Student: This site looks awkward: positive charges sit beside a negative one and an aromatic ring, with strands carrying small side chains close by. What should a binder put against such a mixture? The target is a lactococcin 972 family bacteriocin from Agathobacter rectalis, possibly just one domain of it, and the binder is a nanobody.
Target sequence: MMGLKGKLGTALLSASMLGMLIGTPVQAASSVSGKINSSTCSGSVSYAYAPGGACNGIQAKTIFGNGGTLKVKATVYYKVNGKSYTNQASDSSRGGGVSAIARNKDFGNVYGGTGWHYIKSGAYTWENNTKIGTTW
Starting binder: EVQLVESGGGLVQPGGSLRLSCVGSGRTSSIYGWGWYRQAPGQEPEFLARISRSGITQYADSVKGRFTISRDLAKSTVYLQMDYLKPEDTAVYYCNAFIDGSVKDAWGQGTQVTVSS

The two are predicted to dock like this:
């Protein structure tokens, strides 16, 4: 859980996933996949853009085609006048996919984001996190 | 669920002024900002100005000093004041609204501005 480590503005990598291996953020670590009872599931996080190309949020998605209870939470990290802020959005679905988008306010400059992903399908539970940009 | 309607476009002579309005309806409390764009035939859309709910503004360099964005939260309306208009300002002008929690912005259908020399 990234929100507690040195406040949200610290923008740390997940402690165990990326920074231990190479010391630099892995931008492509914006997705994770796994299996629930041999079927593939996944989570992803990405930048969202306005027409004209300005980043206007962080979108996170949770996907499992067999369905169940799927949840997602997106967190955006951004700066307004040099000061760091966060915002979050979440959603849930009983279908095969769900997404949410967290918006930067006051036209702040997005510097990163995270996704939290959760699937409960029968007796099985899958939970994971995704990251893009700088979130420490 | 948020609808936007632009108005105030029309024909104006070079050096003249126009004020565009964009009235929102529906769940307007979810809007956290507004923008104005324009598009001339055969060209890409061009950003002009945006304003946040708290009143922070940003302008494209091409219109800074000539265009002023403002909003009236009580009327769910955003305005674009356009001064010192030039023939190259001729385009369809669009407003949009940035919706908290939504993957899509709301867009108006546009209003034509023609600056004839």
């Amino acid at each position: 859980m990234m929100g507690l480590k040195g406040k949200l503005g610290t923008a740390l990598l997940s402690a165990s996933m990326l920074g231990m291996l190479i010391g630099t953020p892995v931008q492509a670590a914006s997705s994770v996949s796994g299996k629930i009872n041999s079927s593939t599931c996944s989570g992803s996080v990405s930048y969202a853009y306005a027409p004209g190309g300005a980043c206007n949020g962080i979108q996170a998605k949770t996907i499992f085609g067999n369905g169940g209870t799927l949840k997602v939470k997106a967190t955006v990290y951004y700066k307004v006048n040099g000061k760091s802020y966060t915002n979050q959005a979440s959603d849930s679905s009983r279908g095969g996919g769900v997404s949410a988008i967290a918006r930067n306010k006051d036209f702040g400059n997005v510097y990163g984001g995270t996704g939290w992903h959760y699937i409960k399908s029968g007796a099985y539970t899958w939970e994971n996190n995704t990251k893009i940009g700088t979130t420490w | 669920e948020v609808q936007l309607v632009e108005s105030g476009g029309g024909l104006v002579q070079p050096g003249g002024s126009l004020r565009l309005s964009c009235v929102g309806s529906g769940r307007t409390s979810s809007i956290y900002g507004w923008g104005w764009y324009r598009q001339a035939p055969g060209q890409e859309p061009e950003f002009l100005a945006r304003i946040s709910r708290s009143g922070i503004t940003q302008y494209a360099d091409s219109v800074k000093g000539r265009f002023t964005i403002s909003r009236d939260l009580a009327k769910s309306t955003v305005y674009l004041q356009m001064d010192y208009l030039k023939p190259e300002d001729t385009a369809v002008y669009y407003c949009n609204a940035f919706i908290d929690g939504s993957v899509k912005d709301a867009w108006g259908q546009g209003t034509q501005v023609t600056v004839s020399s």

Tutor: We can take it one change at a time, each made on the best design so far, the incumbent. The structures and the effects alike are computed, judged from modelled interfaces and not from experiment. Numbers simply count along each chain, so they won't match antibody numbering schemes.

In the starting model, the binder's Tyr32 lies on the target's Arg103 and Lys105, its Asp100 forms a salt bridge with Lys105, and its Ser52 and Ser54 hydrogen-bond to Asp106. The binder's Arg50, Gln58 and Phe98 gather around the target's Phe107.

Student: Is this binder improved by Y32N together with Q58K, one in CDR1 and the other in CDR2?

Tutor: It appears not; no clear change is predicted, and the starting design stays the incumbent. Tyr32 covers Arg103 and Lys105, and Gln58 rests on Phe107. The variant's own placement is uncertain, so its contacts can't explain the result or separate the two changes.

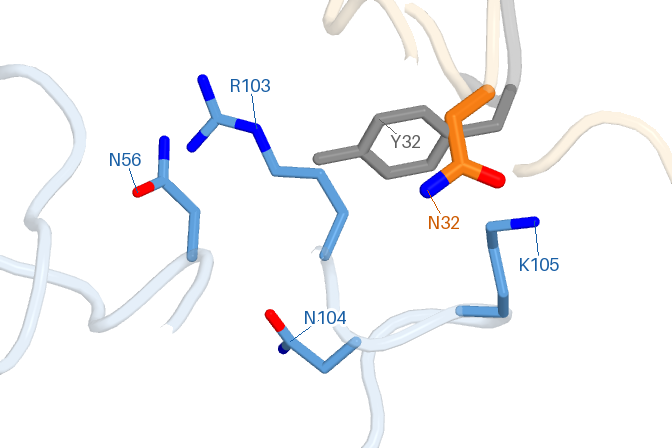
Y32N modelled on the earlier design's pose, with the old side chain gray, the new one orange, and target residues Arg103 and Lys105 among those in blue. The close-ups each come from a single predicted structure, whose polar contacts are dashed; the text goes by what most predictions agree on, which may be fewer bonds.

Student: I'd be grateful to learn whether the F98W variant, in CDR3, is expected to keep, gain or lose binding.

Tutor: Likely to keep it, with no clear difference, so the incumbent stands. Phe98 sits against the target's Phe107. Tryptophan is also aromatic, which may be why little shifts, but its modelled position isn't dependable.

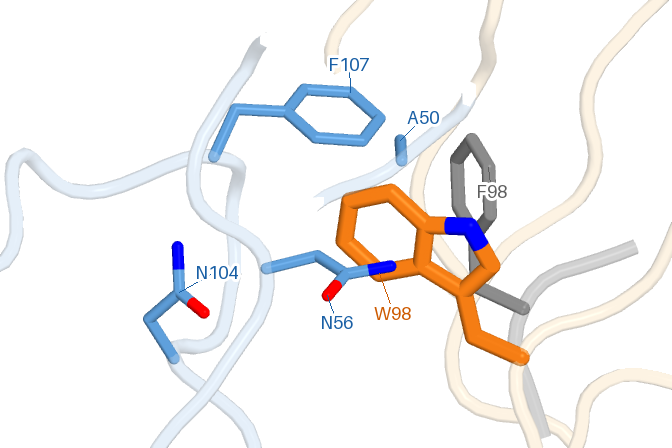
F98W in close-up, with target residues Phe107, Ala50, Asn56 and Asn104.

Student: I'm worried D100N might wreck binding, since Asp100 has that salt bridge with Lys105. Should I be?

Tutor: No, it is predicted to enhance binding by a large margin, and it becomes the incumbent. The salt bridge goes, but Asn100's side chain hydrogen-bonds to the target's Asn87 and to the backbone of Gln88 and Arg103. Nearby, the binder's Tyr32 gains a hydrogen bond to Asn87, Ile99 gains one through its backbone to Arg103, and Gly101 pairs backbone to backbone with the target's Ile101. A neutral, polar amide probably suits these polar surroundings better than a charge.

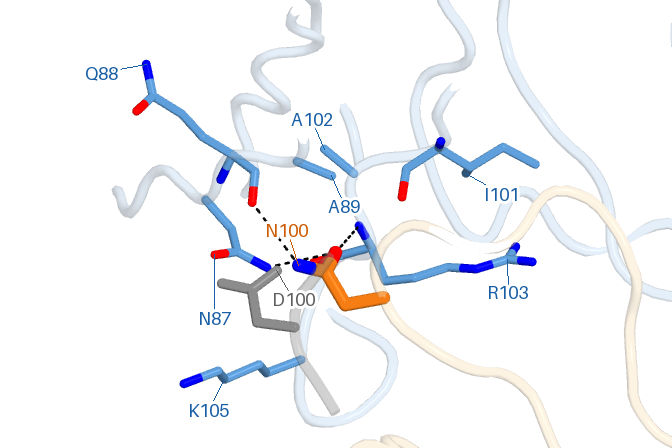
D100N in close-up, with target residues Asn87, Gln88, Arg103 and Lys105 among those drawn.

Student: Does R50V, in CDR2, undermine what the incumbent already does well against the target?

Tutor: Yes, it undermines it; binding is predicted to worsen, and the incumbent stays. Val50 still touches the target's Phe107, as Arg50 did, but the binder's Trp107 loses its contact with Pro51. Valine's smaller size may leave Phe107 less well covered.

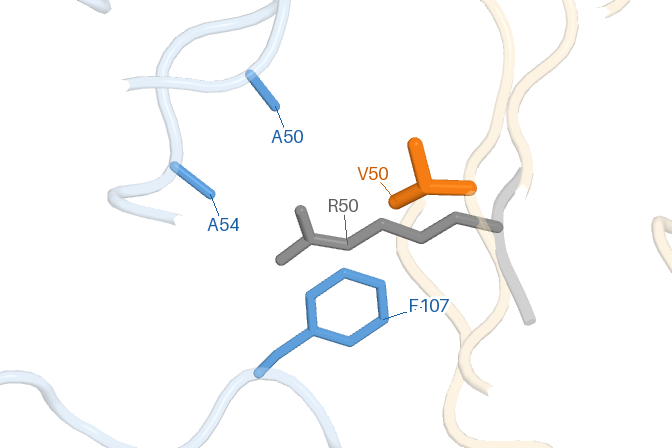
R50V in close-up, with target residues Phe107, Ala50 and Ala54.

Student: Is this binder improved by F98Y and N100M, both in CDR3?

Tutor: It appears not; binding is predicted to worsen greatly, and the incumbent is kept. Phe98 had Phe107 to lean on, while Asn100 held its hydrogen bonds to Asn87, Gln88 and Arg103. Methionine's nonpolar side chain can't replace those bonds, a likely part of the loss. Still, the changes came together and the variant's pose is unreliable.

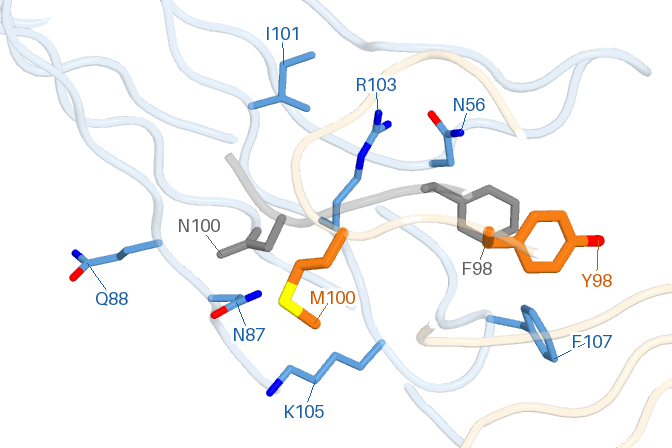
F98Y and N100M in close-up, with target residues Asn87, Gln88, Arg103 and Phe107 among those drawn.

Student: I'd be grateful to learn whether the N96G and G101L variant, again in CDR3, is expected to keep, gain or lose binding.

Tutor: Likely to lose binding, and by a lot, so the incumbent remains. Asn96 only grazes the target's Pro51, whereas Gly101 pairs through its backbone with Ile101. Leucine's bulk may be hard to fit so close to the target, but this variant can't say which change does the harm, and its pose is unclear.

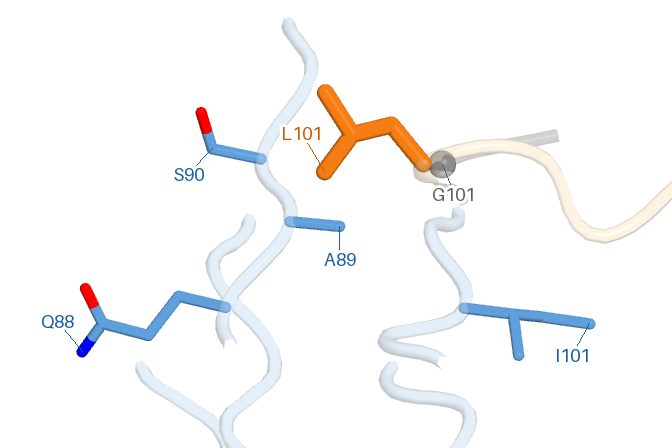
G101L modelled on the earlier design's pose, with target residues Gln88, Ala89, Ser90 and Ile101.

Student: I'm worried Y32W with S52K might wreck binding. Should I be? A lysine near Asp106 sounds attractive.

Tutor: Yes, binding is predicted to worsen greatly, and the incumbent holds. Tyr32 hydrogen-bonds to Asn87 and lies on Arg103 and Lys105; Ser52 hydrogen-bonds to Asp106 and touches Phe107. Both replacements are larger, and may not fit. The model gives no trustworthy new contacts, so the blame can't be divided.

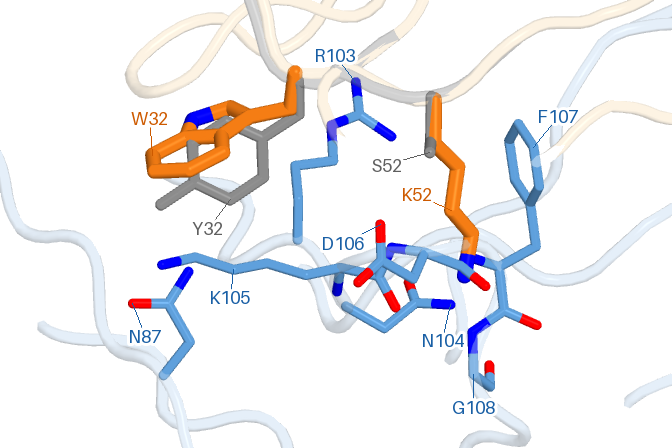
Y32W and S52K modelled on the earlier design's pose, with target residues Asn87, Arg103, Lys105 and Asp106 among those drawn.

Student: Does F98G undermine what the incumbent already does well against the target?

Tutor: Yes, it undermines it, with a large predicted loss, so the incumbent stays. Phe98's contact with Phe107 disappears, and glycine offers no lasting replacement. The binder's Tyr32 also loses its hydrogen bond to Asn87, and Tyr37 its contacts with Pro51; Ser52 newly touching Asp106 doesn't compensate. The missing aromatic side chain is the likely cause.

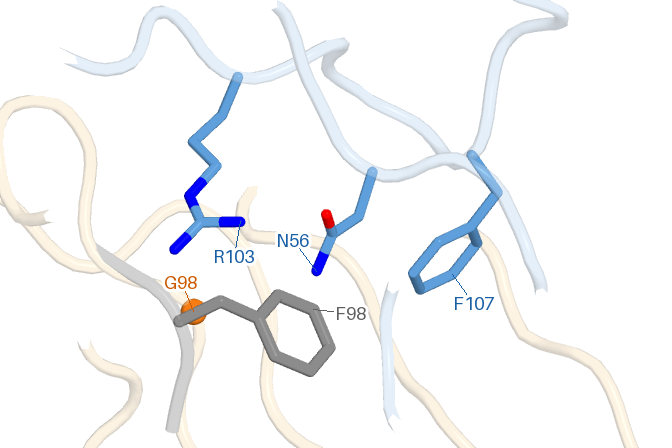
F98G in close-up, with target residues Phe107, Arg103 and Asn56.

Student: Is this binder improved by N96G alone?

Tutor: It appears not; binding is predicted to worsen, and the incumbent is unchanged. Asn96 had only a slight contact with Pro51, and Gly96 has no steady one. More noticeably, two neighbours lose hydrogen bonds: the binder's Tyr32 to Asn87, and Tyr37 to the backbone of Pro51. The contacts don't show why so peripheral a change reaches them.

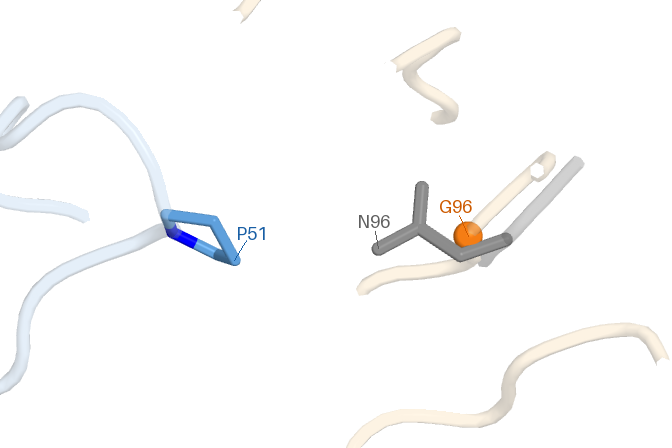
N96G in close-up, with target residue Pro51.

Student: I'd be grateful to learn whether the N100R variant is expected to keep, gain or lose binding.

Tutor: Likely to lose binding, again by a large margin, so the incumbent stands. Asn100 hydrogen-bonds to Asn87 and to the backbone of Gln88 and Arg103. Arginine is bigger and brings a positive charge near the target's own Arg103, a plausible source of repulsion, although its pose is uncertain.

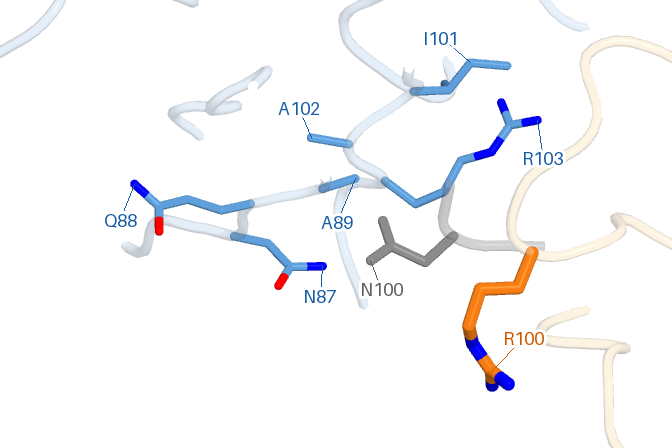
N100R in close-up, with target residues Asn87, Gln88 and Arg103 among those drawn.

Student: I'm worried D105W, in CDR3, might wreck binding. Should I be?

Tutor: Yes, binding is predicted to worsen, and the incumbent stays. Asp105 forms a salt bridge with the target's Arg103. Trp105 instead covers the target's Ala50, Pro51 and Asn56, while the binder's Ile56 loses Phe107 and its Val103 loses Ala100. The new surface contact seemingly doesn't repay the lost charge pairing.

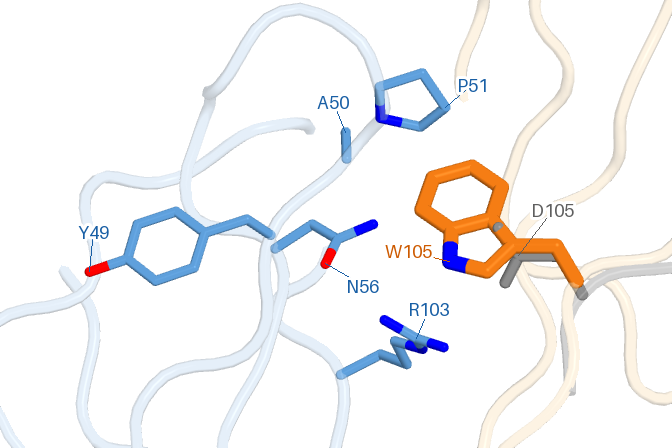
D105W in close-up, with target residues Arg103, Ala50, Pro51 and Asn56 among those drawn.

Student: Does Y32D with S54D undermine what the incumbent already does well against the target? Tyr32 touches Arg103 and Lys105, and Ser54 bonds to Asp106.

Tutor: No, it builds on it: binding is predicted to improve, and this variant becomes the incumbent. The contacts are mixed. Asp32 only brushes Arg103, and Asp54 lies against Asp106, a like charge. The binder's Phe98 gains contact with Arg103, but Ile56 loses Phe107 and Ile99 its backbone bond to Arg103. A negative charge at 32 plausibly suits the basic Arg103 and Lys105, though the pair isn't separated.

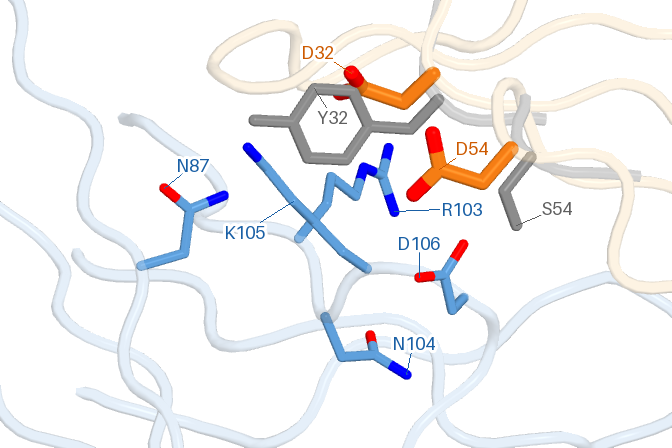
Y32D and S54D in close-up, with target residues Arg103, Lys105, Asp106 and Asn87 among those drawn.

Student: Is this binder improved by D54L and S102N?

Tutor: It appears not; binding is predicted to worsen, and the incumbent is kept. Yet Leu54 still rests on Asp106, without the like charge, and Asn102 keeps the backbone hydrogen bond to Arg103 that Ser102 made. Ser52 even gains contact with Asp106. These contacts don't explain the decline, nor which change causes it.

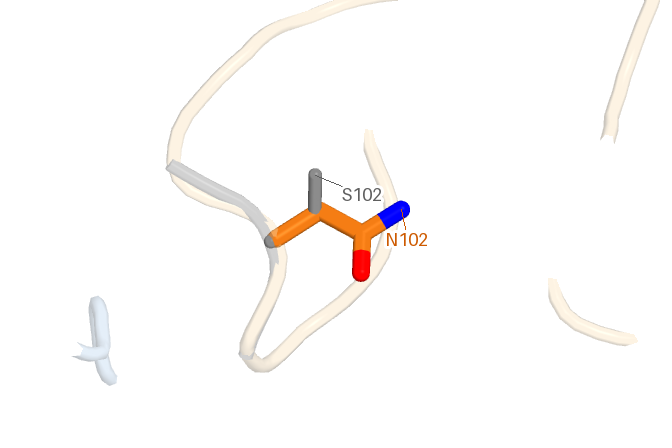
S102N in close-up, where no target residue is near enough to be drawn.

Student: I'd be grateful to learn whether the V103H variant, in CDR3, is expected to keep, gain or lose binding.

Tutor: Likely to lose binding, by a large margin, so the incumbent remains. Val103 nestles against the target's Ser99, Ala100 and Ile101; His103 makes only faint contact with Gln59, Ser99 and Ile101. The binder's Phe98 also comes away from Arg103, though Ser52 gains Asp106. Histidine is probably too polar for this largely nonpolar spot.

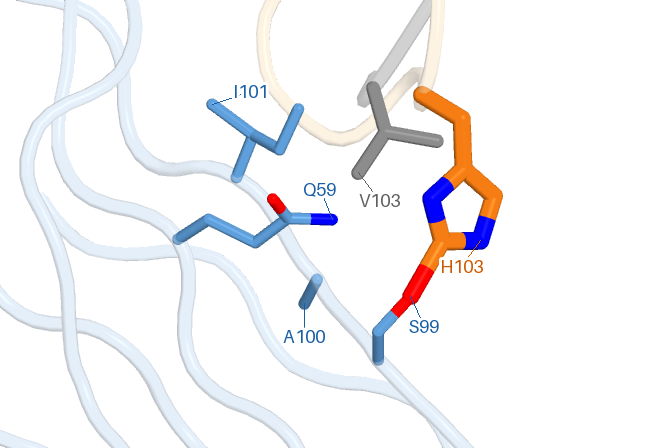
V103H with the old binder laid onto the new pose, and target residues Gln59, Ser99, Ala100 and Ile101.

Student: I'm worried F98W might wreck binding in this changed background. Should I be?

Tutor: No, it is predicted to enhance it, and the variant becomes the incumbent. Trp98 keeps Phe98's contacts with Arg103 and Phe107. Around it, the binder's Asp32 gains a salt bridge with Lys105 and Ile56 regains Phe107, while Asn100 gives up some contact with Arg103 but keeps its hydrogen bonds. Tryptophan's larger aromatic surface may help, but the same change made no clear difference in the starting design, so the benefit seems to depend on its surroundings.

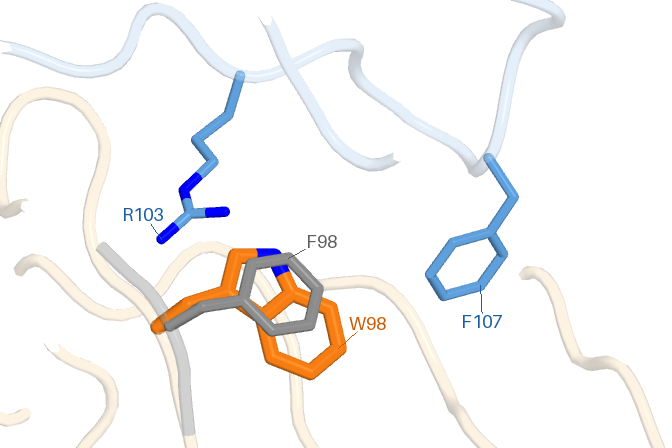
F98W in the later background, with target residues Arg103 and Phe107.

Student: Which design comes out best overall, then?

Tutor: This one, carrying Y32D, S54D, F98W and D100N, and predicted to bind far better than the start.
Best design: EVQLVESGGGLVQPGGSLRLSCVGSGRTSSIDGWGWYRQAPGQEPEFLARISRDGITQYADSVKGRFTISRDLAKSTVYLQMDYLKPEDTAVYYCNAWINGSVKDAWGQGTQVTVSS

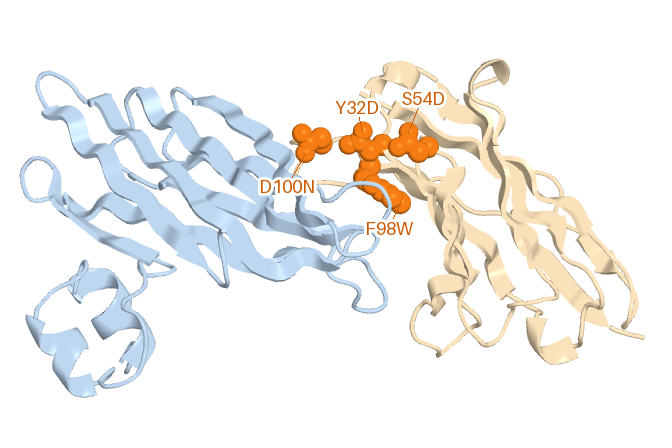
The whole complex, with the target pale blue, the binder pale orange, and the side chains that differ from the start as orange spheres.

Student: So what does this target want from a binder?

Tutor: The predictions favor a neutral, polar asparagine at 100, facing Asn87 and the backbone of Gln88 and Arg103; aspartate there does less well, and arginine much worse. At 98 they favor a large aromatic against Phe107 and Arg103, and glycine is a poor choice. Position 103 wants a compact nonpolar side chain such as valine beside Ala100 and Ile101.

Charge should answer charge. Asp105 is worth keeping for Arg103, and Asp32 can pair with Lys105, though its benefit was only seen alongside S54D. Arg50 is better than valine near Phe107, and Asn96 is better left alone than cut to glycine.

Other lessons are softer. Asp54 sits in the best design despite its like-charged neighbour Asp106, so its own value is unclear. Bulk at 52 or 101 looks risky, but was tried only alongside other changes. The binder's Tyr37 and Trp107 hold Pro51 in the model, and neither was varied.